The starting design is a nanobody that sits against a copper(I)-binding protein from Gammaproteobacteria, using all three CDR loops and part of its framework.

Target sequence: MGKNIAKSFVLAAALGCSLSLTHGMAAEVHLAEAAKGAYAATQGNLGITTPWSRAVPPTAHTGALFVSIRNQGAQDFLVAAHAEIADTVELHTHVHADGLMKMQQVEQVEVPAGGTLELAPGSYHIMLIGLREPLREGMRFPVRLDFAASGSVELEAEVRSMDAGTGAEHSQHAHH

Starting design: EVQLVESGGGLVQAGGSLRLSCVASGISLEDELLAWYRQPPGNERDWVATIFGARINYADSVKGRFTVSRDNAKNTLYLQMNSLEPEDTATYYCWDLFVDIWGQGTLVTVSS

Every structure and binding outcome here comes from prediction, and nothing is measured. Numbering is sequential along each chain, with no antibody scheme, and residues belong to the binder unless marked as the target's.

In CDR1, G26 and S28 form backbone hydrogen bonds with target M101, while E32 bonds to target H94. CDR2 lies along target T59, H61 and T62. In CDR3, F98 nestles among target A64, M103, H125 and M127, and D100 pairs with target R54. Framework residues Y37 and W47 cover target P57. This design is the first template, and a mutant succeeds it only by improving on it.

## Mutant 1

I27 rests on target M101, and D100 touches target P121 besides its salt bridge. Would I27S+D100Y give a better binder?

No, an equivalent one is predicted, so the template stays. S27 bonds to the backbone of target M101, and Y100 lies against target P121 and A164 to T166. These contacts may offset the loss of the salt bridge and of F98's backbone bond to target G122.

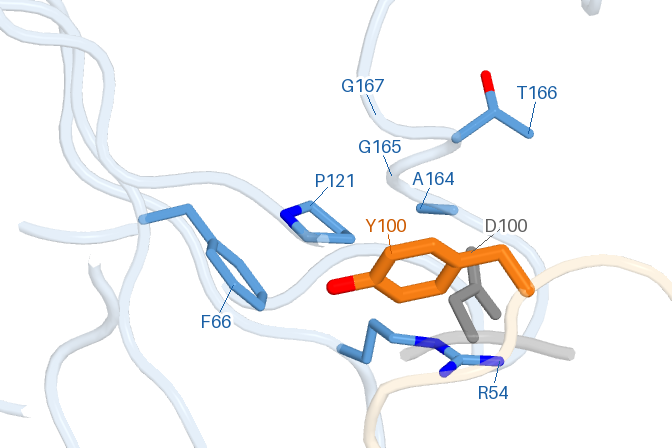
D100Y, with the old side chain gray, the new one orange, and target residues including R54, P121 and T166 blue. These views use one predicted model apiece and draw its polar contacts as dashes; some don't hold up in repeat predictions, and the text doesn't count them.

## Mutant 2

In CDR2, F52 touches target T62 and M127, while A54 has no lasting contact. Does F52H+A54G bind more tightly or more loosely?

More tightly, by prediction, and it becomes the template. H52 hydrogen-bonds to target T62, and L97 settles onto target G63 and A64. A polar ring plausibly suits the threonine hydroxyl, though G54, still without contact, could contribute through loop shape.

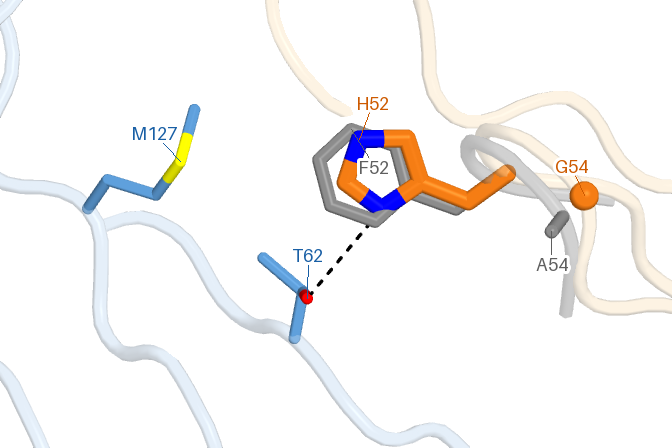
F52H+A54G with target T62 and M127.

## Mutant 3

E32 bonds to target H94, and F98 sits among target T62, A64, M103, H125 and M127. Is E32K+F98W stronger or weaker than the template?

Weaker in the model, so it is dropped. K32 leaves target H94 for M103. W98 gains a hydrogen bond to target H125 but loses target A64. Either the missing bond at position 32 or the bulkier ring could be responsible.

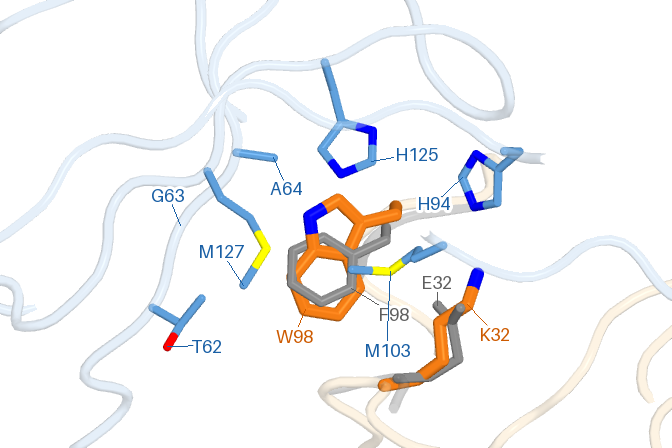
E32K+F98W with target A64, H94, M103 and H125.

## Mutant 4

S28 holds the backbone of target M101, and H52 bonds to target T62. What is the verdict on S28F+H52S?

Predicted to be highly detrimental. F28 keeps the backbone bond and adds contact with target L100 and K102. S52 hardly reaches target T62, and L97 leaves target G63 and A64. Serine may be too short to support this patch, although F28 could share the blame.

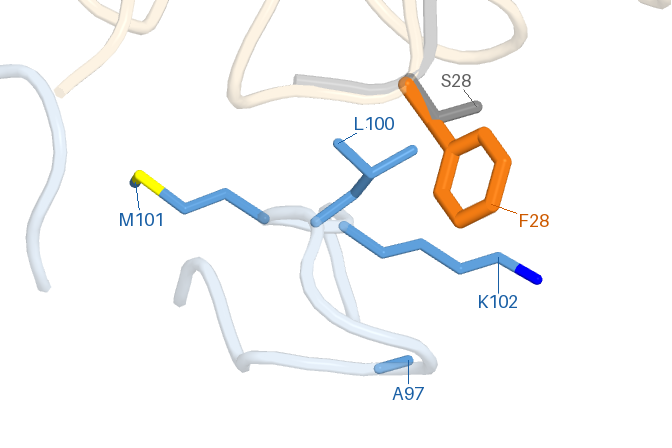
S28F with target L100, M101 and K102.

## Mutant 5

R55 in CDR2 leans on target H61, and F98 fills its pocket. Is binding tighter or looser after R55Q+F98S?

Far looser, as computed, and the binder shifts position. Q55 makes no stable contact. S98 keeps target M103 and H125 but loses target T62, A64 and M127. Removing the ring probably leaves a largely nonpolar hollow unfilled.

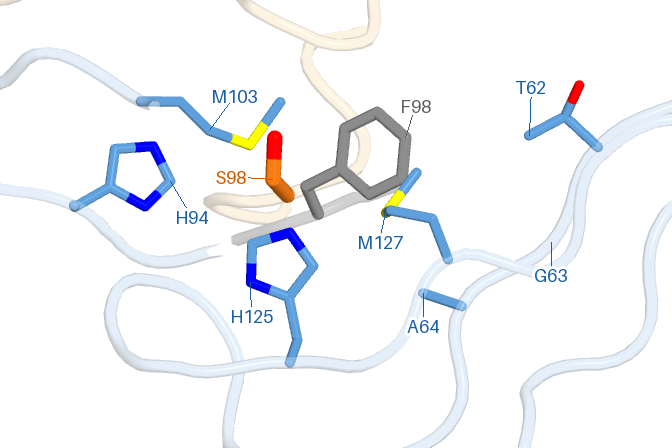
F98S with target T62, A64, M103, H125 and M127.

## Mutant 6

R55 touches target H61, while D100 meets target R54 and P121. Would R55Y+D100P make a better binder?

No, the prediction is for an equivalent one. Y55 only grazes target H61, and P100 keeps target P121 without the salt bridge. Elsewhere, framework R45 forms a salt bridge with target D163 and W95 bonds to the backbone of target M162, which may compensate.

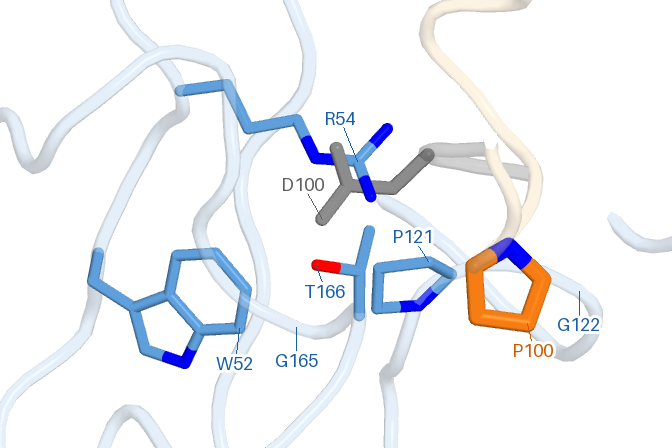
D100P with target R54 and P121.

## Mutant 7

G26 bonds to the backbone of target M101, and R55 rests on target H61. Does G26L+R55Q bind more tightly or more loosely?

Neither; it is expected to bind about as well. L26 preserves the bond, which needs no particular side chain, and Q55 loses target H61. Since R55Q is tolerated here, F98S is the likelier cause of mutant 5's decline.

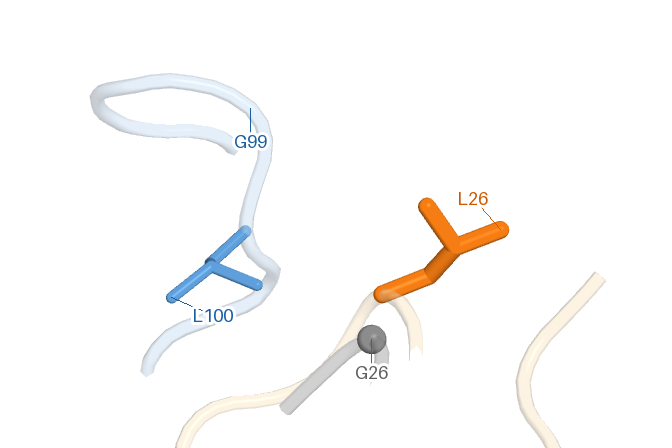
G26L with target G99 and L100.

## Mutant 8

L33 in CDR1 touches target T62, and V99 in CDR3 touches target G122. Is L33F+V99T stronger or weaker than the template?

Stronger, by prediction, and both replacements are carried forward. F33 spans target P57, A60 and T62, while T99 stays on target G122. I27 also gains target H94, and T50 gains target P57. The ring's broader coverage of the target loop is a likely reason, but its effect cannot be separated from that of T99.

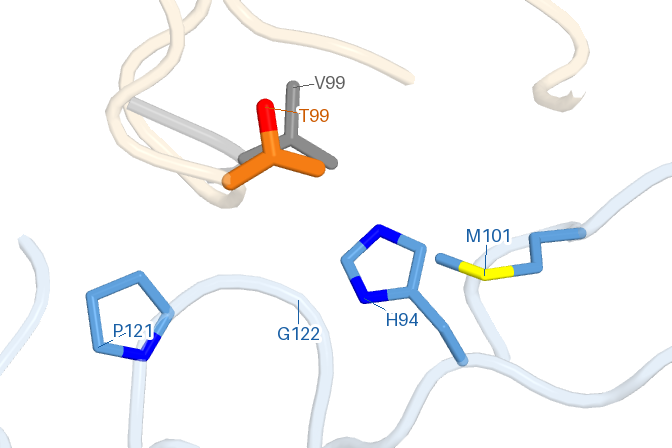
V99T with target H94, M101, P121 and G122.

## Mutant 9

D31 in CDR1 just brushes target M103, and H52 lies against target T62. What is the verdict on D31P+H52F?

Neutral in the model, leaving the template unchanged. P31 meets target K102 and M103, F52 keeps target T62, and R55 loses target H61. Either ring seems acceptable at position 52, unless the proline masks a cost.

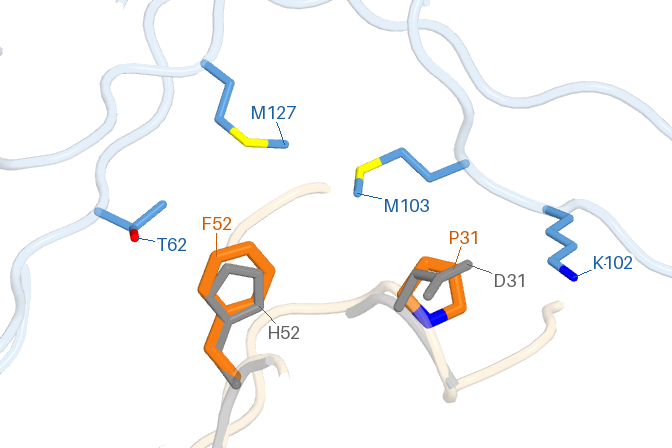
D31P+H52F with target T62, K102, M103 and M127.

## Mutant 10

E32 hydrogen-bonds to target H94, and F98 reaches target T62 and A64 within its pocket. Is binding tighter or looser after E32F+F98Y?

Much looser, as predicted. F32 gives up the bond and lies on target M101 and M103. Y98 loses target T62 and A64, perhaps because its hydroxyl fits poorly there. Both replacements may hurt.

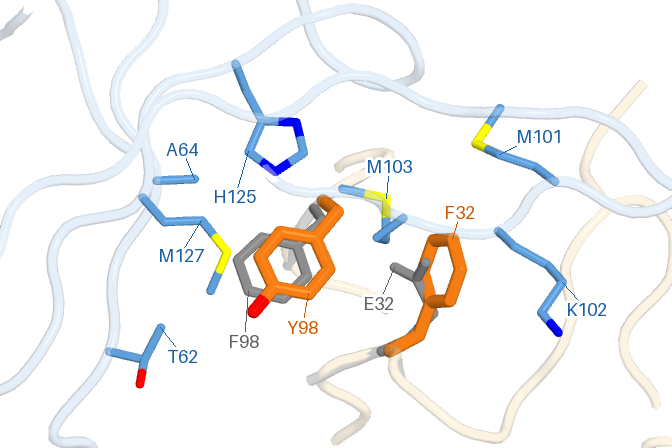
E32F+F98Y with target T62, A64, M101 and M103.

## Mutant 11

In CDR3, L97 covers target V56, G63 and A64, and T99 touches target G122. Would L97F+T99F give a better binder?

No, a far worse one is predicted. F97 adds target R54, and F99 adds target H94 and M101. However, W95, I27 and V2 respectively lose those same partners. The new rings appear to displace their neighbours from sites already occupied.

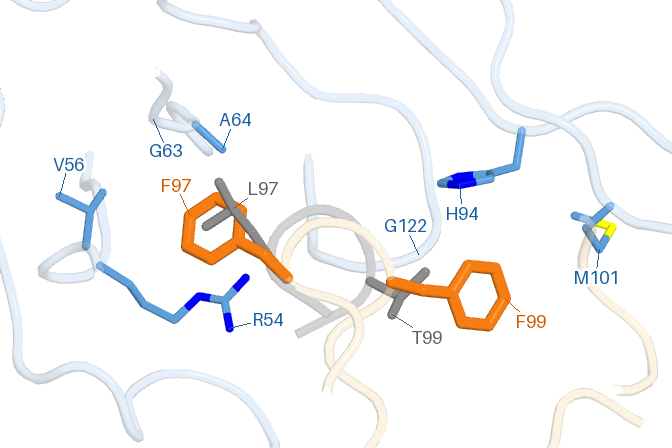
L97F+T99F with target R54, V56, H94 and M101.

## Mutant 12

H52 rests on target T62, and F98 fills the pocket that includes target A64. Does H52R+F98Y bind more tightly or more loosely?

Far more loosely in the model. R52 still touches target T62, but Y98 and L97 both lose target A64, and F33 loses target P57. A second large decline with Y98 suggests that the hydroxyl disturbs the fit, though it is not tested alone.

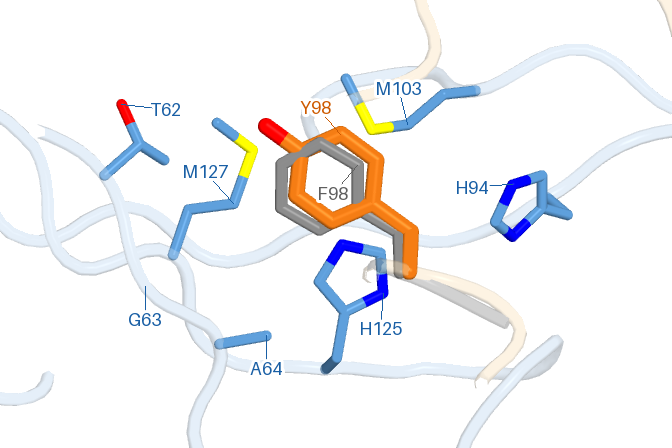
F98Y with target T62, A64, H125 and M127.

## Mutant 13

R55 contacts target H61, and W95 in CDR3 lies against target R54 and M162. Is R55N+W95Y stronger or weaker than the template?

Weaker, as computed. N55 loses its contact, Y95 keeps only target M162, and I27, F33 and L97 each lose a partner. Given the earlier tolerance at position 55, the smaller ring at 95 is the likelier cause.

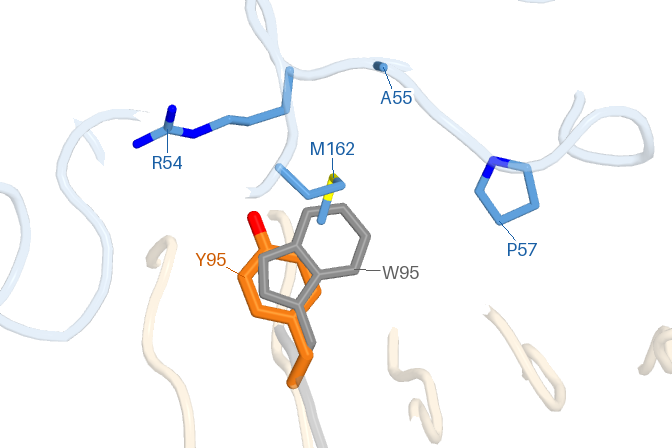
W95Y with target R54, P57 and M162.

## Mutant 14

R55 leans on target H61, and D100 forms the salt bridge with target R54. What is the verdict on R55I+D100L?

Detrimental, by prediction. I55 has no lasting contact. The binder's L100 touches target W52, R54, F66 and P121, but W95 loses target R54 and L97 loses target V56. Mutants 1 and 6 tolerate losing the salt bridge, so disturbed neighbours or I55 may matter here too.

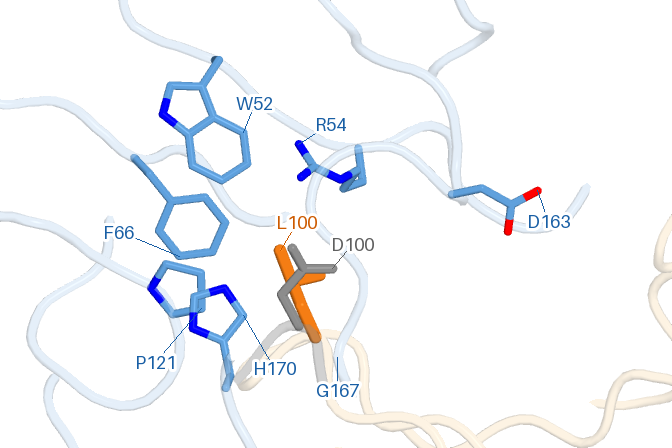
D100L with target W52, R54, F66 and P121.

## Mutant 15

I27 sits on target H94 and M101, and E32 bonds to target H94. Is binding tighter or looser after I27N+E32R?

Looser in the model. N27 only skims target L100 and M101. R32 keeps a bond to target H94, adds one to the backbone of target M101 and touches target M103. Lost hydrophobic contact at position 27 may outweigh those gains, or the charge reversal may cost something.

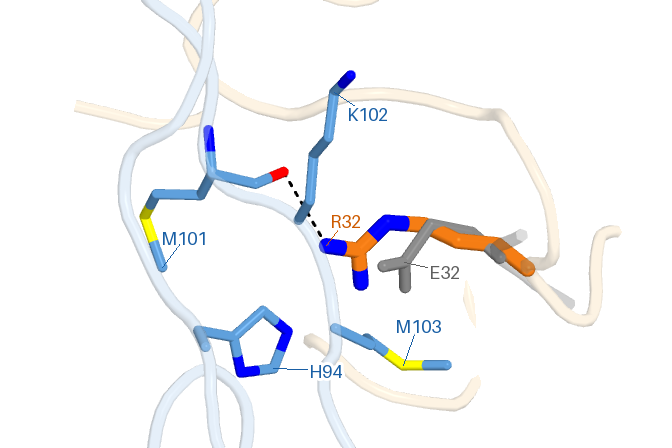
E32R with target H94, M101, K102 and M103.

## Mutant 16

In CDR2, T50 touches target P57, and N57 touches target T59. Would T50D+N57G make a better binder?

Yes, a better one is predicted, and it becomes the template. D50 stays on target P57, while G57 scarcely meets target T59. The contacts do not explain the gain.

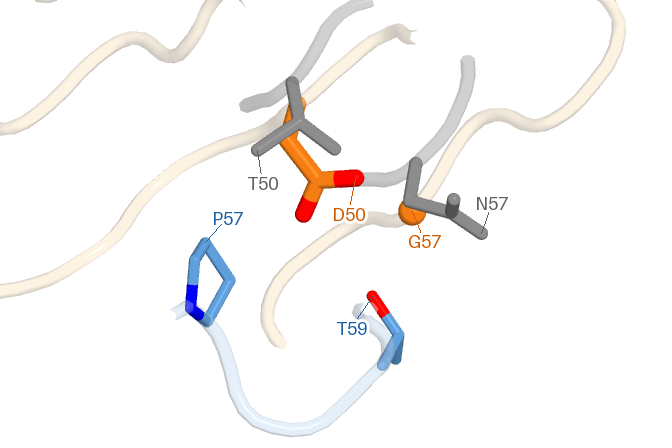
T50D+N57G with target P57 and T59.

## Mutant 17

I27 rests on target M101, and E32 bonds to target H94. Does I27L+E32R bind more tightly or more loosely?

Neither; predicted binding is about the same, and the template stays. L27 keeps target M101, and R32 makes the same contacts as in mutant 15. Although the templates differ, this points to N27 as the earlier problem and suggests that the methionine suits a nonpolar partner.

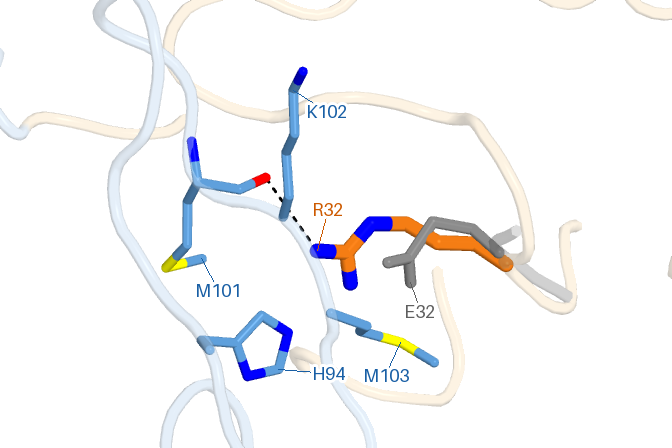
E32R with target H94, M101, K102 and M103.

## The resulting design

Mutant 16 is the best overall. It carries L33F+T50D+H52 in place of F52, along with A54G+N57G+V99T, and is predicted to bind far better than the start, with a confidently modelled interface.

Final design: EVQLVESGGGLVQAGGSLRLSCVASGISLEDEFLAWYRQPPGNERDWVADIHGGRIGYADSVKGRFTVSRDNAKNTLYLQMNSLEPEDTATYYCWDLFTDIWGQGTLVTVSS

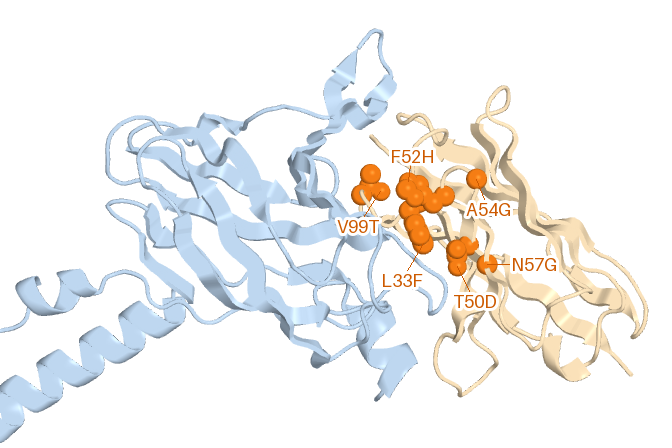
The whole final complex, with the target pale blue, the binder pale orange and the side chains that differ from the start as orange spheres.

## What this target wants

The predictions favor phenylalanine at binder position 98, seated among target T62, A64, M103, H125 and M127. Mutants with serine, tyrosine or tryptophan there all lose its contact with target A64 and fare worse, though each has a second replacement. Around it, the favored arrangement is a broad W95 against target R54 and M162, an aliphatic L97 and a small residue at 99.

In CDR1, the models favor backbone bonds from positions 26 and 28 to target M101, isoleucine or leucine at 27 (serine is tolerated in one pairing), and a side chain at 32 that can hydrogen-bond to target H94. Along the target stretch from P57 to T62, they favor aromatic F33 and a ring at 52, with W47 also lying on the loop. The gains come in pairs, as F52H+A54G, L33F+V99T and T50D+N57G, so no single replacement earns the credit.

Positions 55 and 100 accept some changes, with no predicted gain. The things to avoid are emptying or enlarging position 98, placing bulky rings on both sides of it, and adding contacts that push neighbouring residues off the target.